Nanobody designs against the sulfur relay protein DsrH

The target is the sulfur relay protein DsrH from Piscirickettsiaceae.

Target sequence: MLFILNKNNCIARMHIENAAKGDIILLIEEAVYAAIENNQPRLASDAKVYALEPDMQARGITAKQCQCDTEYVDYNGFVELVATNNPVRSAF

Starting nanobody (both chains are numbered sequentially): QVQLVESGGGLVQSGDSLRLSCTASGRLSDFHRVGWYRQAPGKRRELVADIIYEKPPRYADSVKGRFTISRDNTKDTVYLQMNSLKPEDTAVYYCNAREFYRPREYWGKGTQVTVSS

Folding the sequences together gives this model.
Amino acid sequence: MLFILNKNNCIARMHIENAAKGDIILLIEEAVYAAIENNQPRLASDAKVYALEPDMQARGITAKQCQCDTEYVDYNGFVELVATNNPVRSAF
Amino acid sequence: QVQLVESGGGLVQSGDSLRLSCTASGRLSDFHRVGWYRQAPGKRRELVADIIYEKPPRYADSVKGRFTISRDNTKDTVYLQMNSLKPEDTAVYYCNAREFYRPREYWGKGTQVTVSS
Repeated sequence: MLFILNKNNCIARMHIENAAKGDIILLIEEAVYAAIENNQPRLASDAKVYALEPDMQARGITAKQCQCDTEYVDYNGFVELVATNNPVRSAF
Repeated sequence: QVQLVESGGGLVQSGDSLRLSCTASGRLSDFHRVGWYRQAPGKRRELVADIIYEKPPRYADSVKGRFTISRDNTKDTVYLQMNSLKPEDTAVYYCNAREFYRPREYWGKGTQVTVSS
């Protein structure tokens, strides 16, 4: 299942920590801060975690600052991710 | 569409060395993560080593100190130097690469490594 998270709060942390193999987490807007290596929650190794690169760039976050298993998408990659993963769940 | 082609596998004896190569049909620099996985008969595929953009190489505990991963972007090739091989290293070795900016992942067809005692 695809989870789109836009905030770095307790609800977002719950989804990240409980993600299972085959789940996908997409971090957008403020949620991209969860990718930073020194931030909690720790990204789950069993799920794929993507961060939207334009939202990282807008916040001055580089790949070097991020946890090793973080992957990145631009807007076209975001559209591709949503188009190929159903059902989608947003946690706003 | 990128293709990954592995080479360098074979039958060797315990204590021998092998060097695996994985050549991409596209630019290796287009990938944020490249690496090697292996799958022994009856076991799950496991990460052996990878290179993540702007991070140090990572290794499975079972191969640390014996295996070295490297990349040559001018040849679009990833290498796995395997020293002090053991029968437990017997597996099919797969090259893997993940694109920047797109949720796309590529696998090679695999190369067999067999280590006899």

All structures here are predictions, and every effect on binding is computed from them rather than measured.

1. The first mutant combines K55M in CDR2 with Y101W in CDR3, and it ranks far lower than the starting design. In that design, K55 forms a salt bridge with target E37 and hydrogen bonds to the target backbone at K64 and C66, none of which methionine can reproduce. Binder Y101 lies against target E53 and D74. The mutant cannot be placed reliably on the target, and the cost cannot be divided between the replacements.

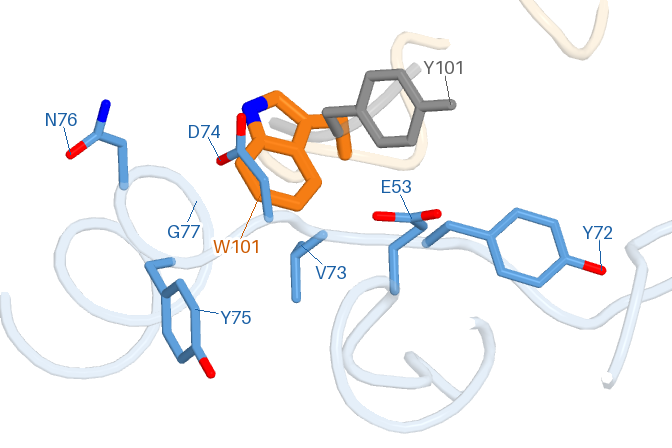
Y101W, laid onto the earlier design's pose near target E53 and Y72 to G77, with the old side chain gray, the new one orange and target residues blue. In every panel, a dashed line is a polar contact in that particular model; the description keeps to bonds found in a majority of the models.

2. With R33S in CDR1 and R102Y in CDR3, the nanobody underperforms the starting design badly in silico. The two arginines form salt bridges with target D69 and D74, respectively. No dependable binding geometry emerges without them, plausibly because this acidic surface loses two positive partners at once.

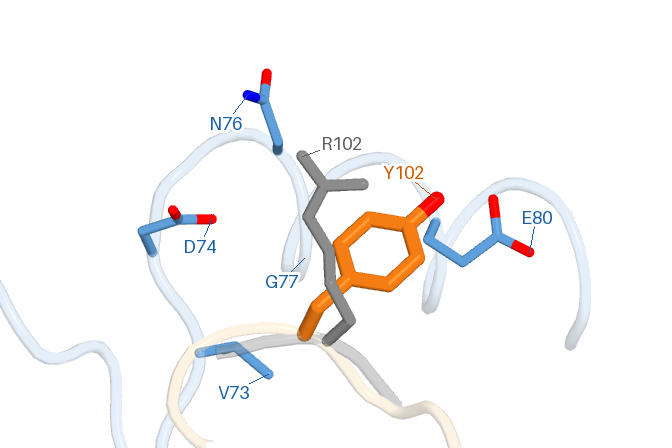
R102Y beside target V73, D74, N76, G77 and E80.

3. K55V, together with E105L in CDR3, is predicted to destabilize the complex severely. Valine cannot supply the lysine's salt bridge and hydrogen bonds, and leucine cannot replace the salt bridge from binder E105 to target K48. The binding mode becomes uncertain, as in the other mutant with a nonpolar residue at 55, although both carry a second replacement.

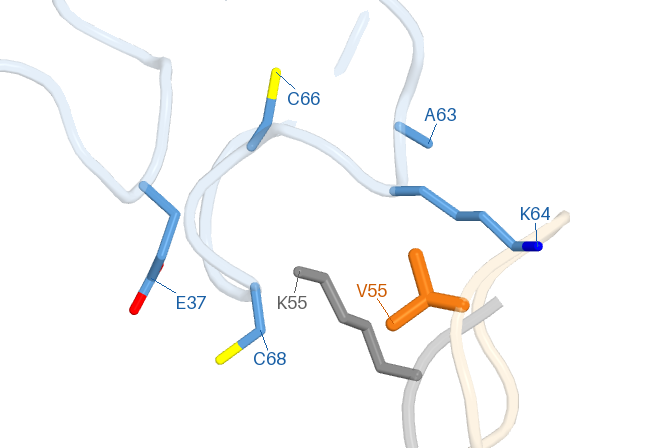
K55V among target E37, A63, K64, C66 and C68.

4. Pairing I52K in CDR2 with Y101R leaves the ranking essentially level, so the starting design is retained. Isoleucine contacts only target C68, whereas lysine adds hydrogen bonds to target Y72 and the backbone of Q67, C68 and T70. R101 keeps the backbone hydrogen bonds to target Y72 and D74 and adds a salt bridge with E53. However, binder H32 loses contact with target E71, and binder K55 with target C68, which may offset the gains.

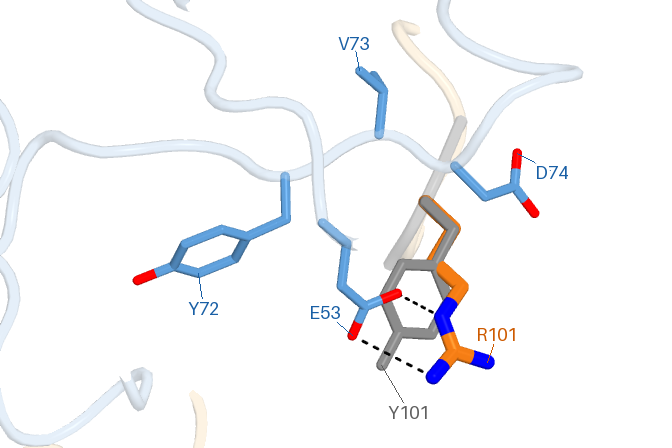
Y101R beside target E53, Y72, V73 and D74.

5. R102F alone is greatly inferior to the starting design by the score. The arginine pairs with target D74 and rests against N76, while the phenylalanine mutant finds no convincing position on the target. Together with the tyrosine in mutant 2, this suggests that an uncharged aromatic ring suits this acidic site poorly.

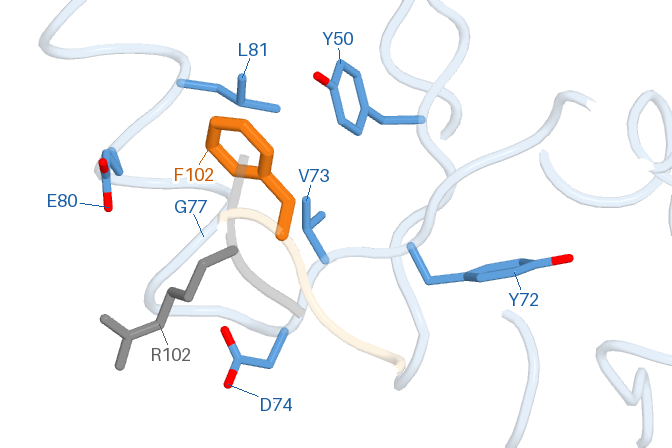
R102F near target Y50, D74, G77, E80 and L81.

6. The CDR3 pair R98H and Y101R outperforms the starting design in silico and becomes the best design so far. H98 trades the arginine's salt bridge with target E71 for a hydrogen bond and close packing with the same residue. R101 again forms a salt bridge with target E53. Elsewhere, binder H32 gains contact with target Y72, binder P103 reaches target V73, and framework R44 no longer sits near the like charge of target K21. The fit may be closer overall, but neither replacement can take sole credit.

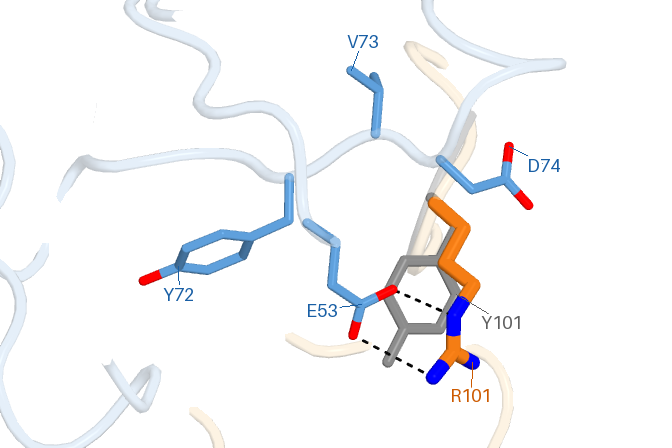
Y101R with target E53, Y72, V73 and D74.

7. R101H ranks higher than mutant 6 and is carried forward. The salt bridge with target E53 gives way to two hydrogen bonds to that residue, one involving backbone. Packing against target E53 and D74 persists, as do the backbone bonds to Y72 and D74. A compact ring with well-placed polar atoms seems to serve better here than a long, flexible positive side chain.

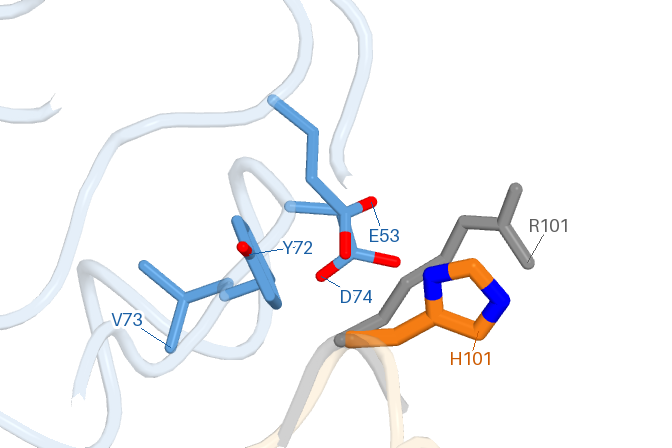
R101H next to target E53, Y72, V73 and D74.

8. H101Q is predicted to destabilize the complex relative to mutant 7, so histidine stays. Glutamine retains one hydrogen bond to target E53 and the backbone pairing with Y72 and D74. It loses the second bond to E53 and the packing against it, which suggests that histidine's shape matters along with its polarity.

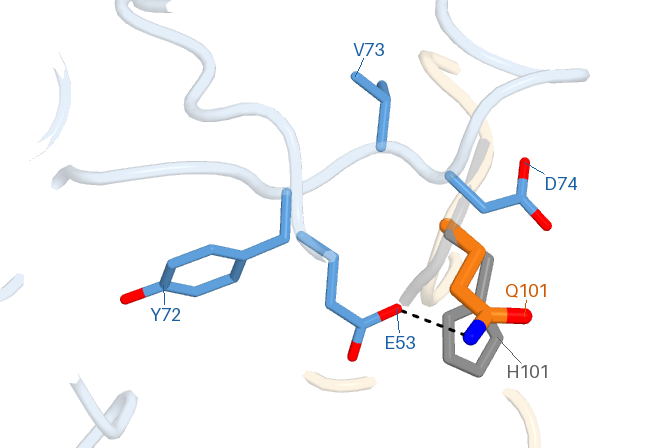
H101Q alongside target E53, Y72, V73 and D74.

9. A mutant carrying R58E in CDR2 and R102K underperforms mutant 7 in silico. R58 lies against target C68 and forms a salt bridge with D69, though it is also near the positive target R42. Glutamate makes no lasting contact, perhaps because D69 repels it. K102 gains a salt bridge with target D74, where the arginine in mutant 7 only grazes the surface, but the pair is still a net loss. Binder K55 also gives up its hydrogen bond to the target K64 backbone.

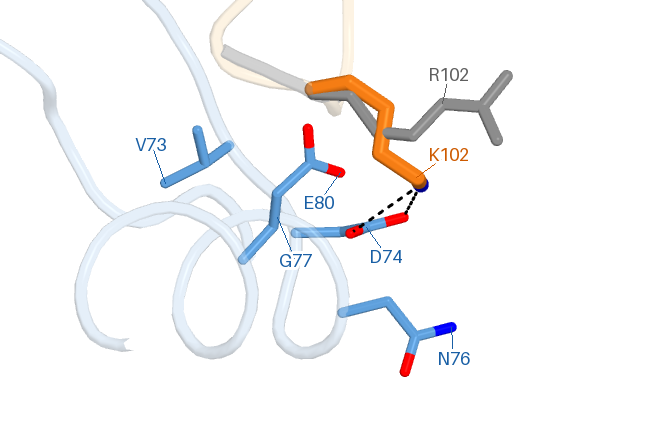
R102K near target V73, D74, N76, G77 and E80.

10. R33K with F100W in CDR3 is superior to mutant 7 by the score, making this the best design so far. Lysine preserves the salt bridge with target D69. Phenylalanine touches only target Y72, while the larger tryptophan also reaches A63. That extra nonpolar contact is a plausible source of the gain, although the two replacements are made together.

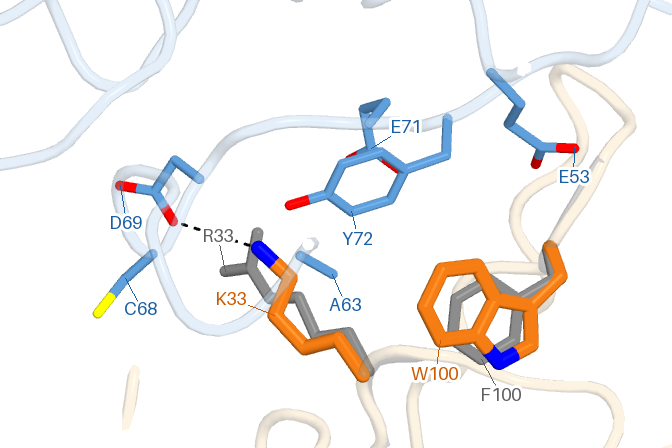
F100W and R33K with target E53, A63, C68, D69, E71 and Y72.

11. H32N, in CDR1, ranks far lower than mutant 10. Histidine hydrogen bonds to target E71 and lies against both E71 and Y72, whereas asparagine keeps only the Y72 contact. Binder E54 also loses its contact with target K64. Although asparagine can donate hydrogen bonds, it apparently lacks the reach or shape to engage E71 from here.

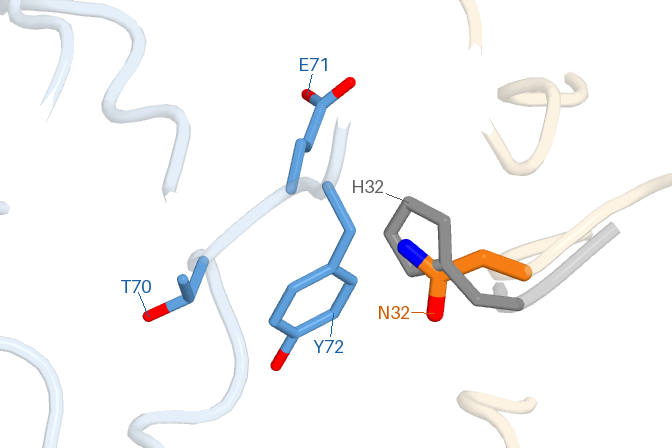
H32N beside target T70, E71 and Y72.

12. Combining R58Q with P103M in CDR3 is predicted to destabilize the complex greatly compared with mutant 10. Glutamine removes the charge that pairs with target D69. P103 nestles among target Y50, V73, G77, E80 and L81, and methionine is both longer and less able to constrain the loop. Either replacement could explain why the mutant has no reliable placement.

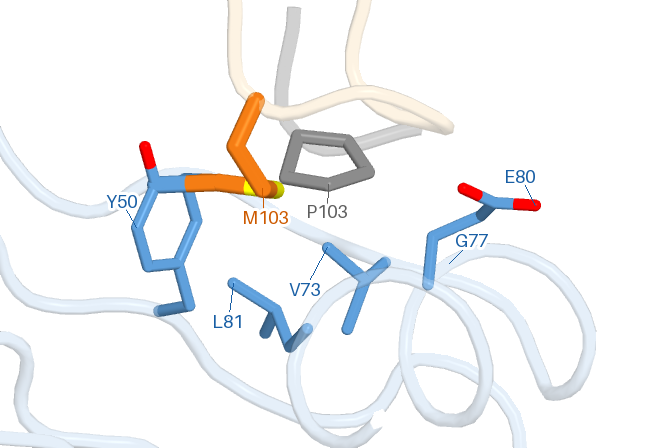
P103M among target Y50, V73, G77, E80 and L81.

13. H32V with H98N is inferior to mutant 10 by the score. Both histidines hydrogen bond to target E71, and both bonds disappear. V32 touches only target Y72, while N98 stays against E71 but turns its hydrogen bonding to target K48. The weaker hold on E71 fits mutant 11, though the contacts do not clearly explain why this drop is smaller.

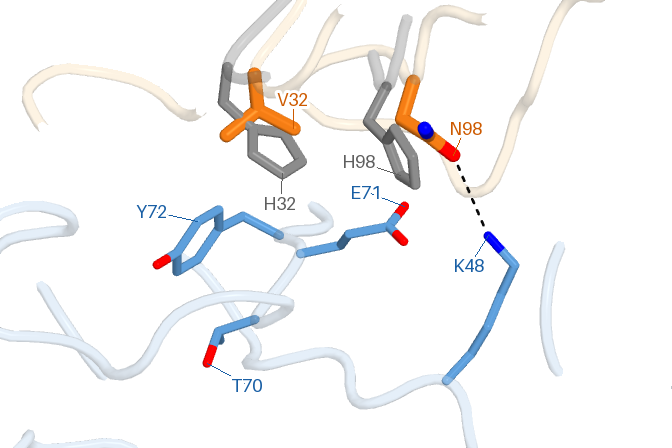
H32V and H98N near target K48, T70, E71 and Y72.

14. The nanobody with R58H and the CDR3 replacement R104N ranks lower than mutant 10. H58 has no persistent contact with the target, and N104 only brushes target E80, where arginine forms a salt bridge. Binder K33 also loses its salt bridge, so target D69 is deprived of both partners. Shorter, largely neutral side chains seem unable to hold these acidic residues.

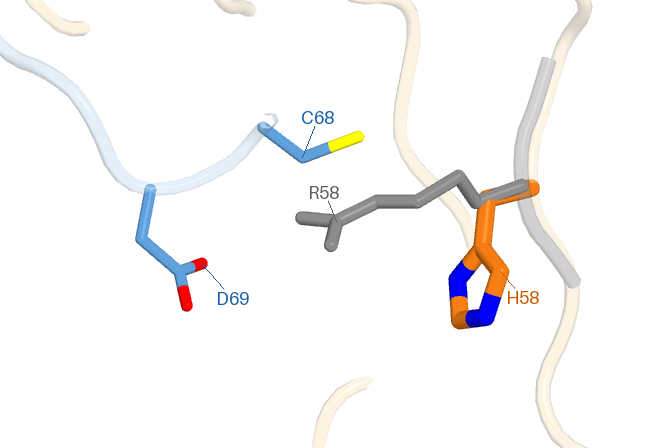
R58H beside target C68 and D69.

15. E54L in CDR2, together with P103Y, underperforms mutant 10 by a wide margin in silico. E54 rests against target K64, and leucine removes a negative charge near that lysine. Tyrosine puts a bulky ring where proline fits against the target helix at G77. Crowding is plausible, but the complex is too uncertain to show it or to separate the two effects.

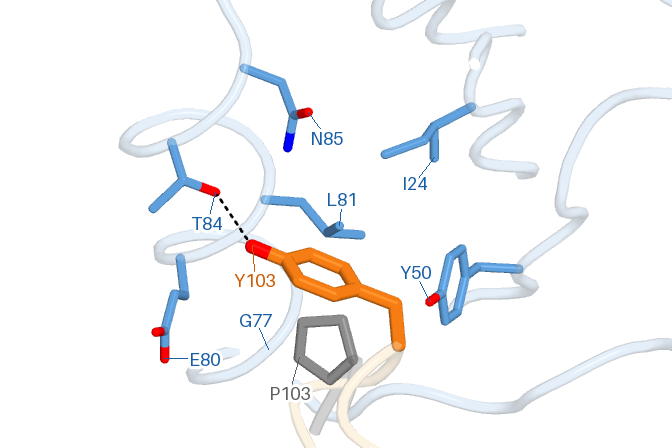
P103Y near target Y50, G77, E80, L81, T84 and N85.

16. I52L with W100Y is far inferior to mutant 10 by the score. Leucine keeps the contact with target C68. Tyrosine loses target A63 and only skims E53 and Y72, and a new salt bridge from binder K33 to target E71 does not compensate. Since even phenylalanine sits against Y72, the hydroxyl may be unwelcome here, though a contribution from I52L cannot be excluded.

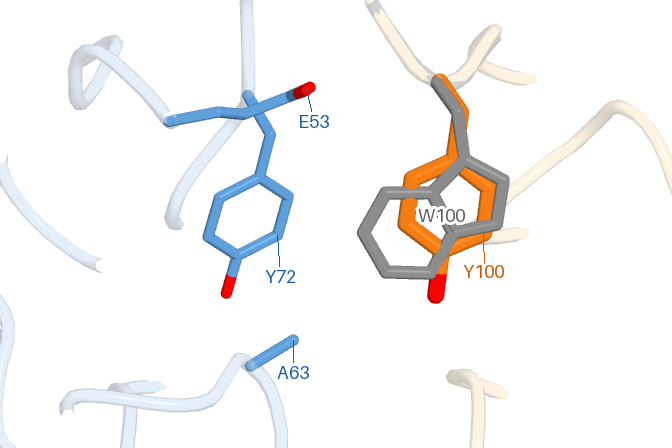
W100Y with target E53, A63 and Y72.

17. K33R and H101R restore two earlier arginines and are predicted to destabilize the complex relative to mutant 10. Position 33 forms a salt bridge with target D69 either way. R101 exchanges histidine's two hydrogen bonds to target E53 for a salt bridge. Mutant 7 isolates that difference and favors histidine, so position 101 is the likelier cause.

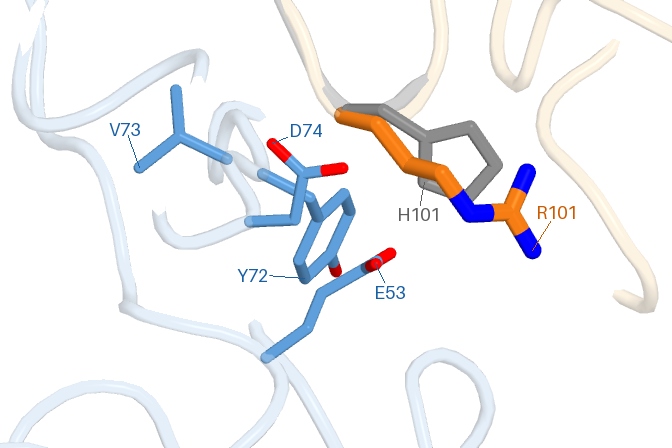
H101R beside target E53, Y72, V73 and D74.

The best design overall is mutant 10, which carries R33K, R98H, F100W and Y101H. It ranks far higher than the starting design, and its predicted interface is moderately confident.

Final sequence: QVQLVESGGGLVQSGDSLRLSCTASGRLSDFHKVGWYRQAPGKRRELVADIIYEKPPRYADSVKGRFTISRDNTKDTVYLQMNSLKPEDTAVYYCNAHEWHRPREYWGKGTQVTVSS

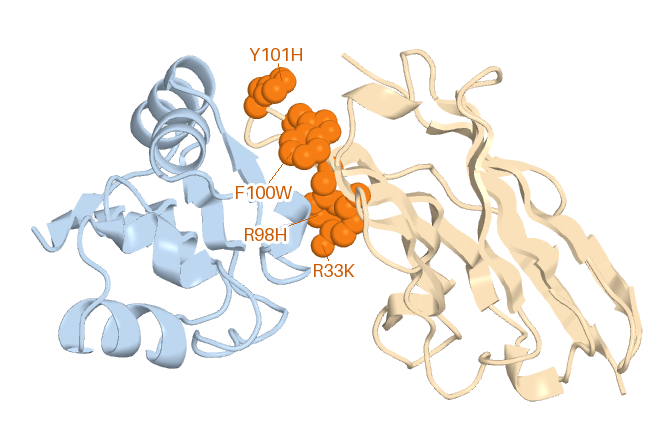
The whole final complex, with the target pale blue, the binder pale orange and the side chains that differ from the start as orange spheres.

The predictions favor a binder that grips the target strand around E71 and Y72 and supplies partners for the surrounding acidic residues. The clearest preferences are histidine at binder 32, engaging target E71 and Y72, and histidine at binder 101, bonding to target E53 while its backbone pairs with Y72 and D74. With evidence only from paired replacements, they also favor histidine at binder 98 against target E71 and tryptophan at binder 100 across target A63 and Y72.

Around this center, the modelled interface uses positive side chains: binder K55 for target E37 and the nearby backbone, binder K33 and R58 for target D69, and binder R104 for target E80. Binder E105 pairs with target K48, and the compact binder P103 fills the patch around target Y50, V73 and L81. Arginine remains at binder 102, although in the final model it only rests against target N76.

The predictions argue most directly against asparagine at binder 32, glutamine at 101 and phenylalanine at 102. Less directly, they discourage nonpolar residues at 55, loss of the positive charge at 58, tyrosine at 100 and larger side chains at 103. An added salt bridge does not assure a higher rank, and at target E53 they prefer a close-fitting hydrogen bond partner.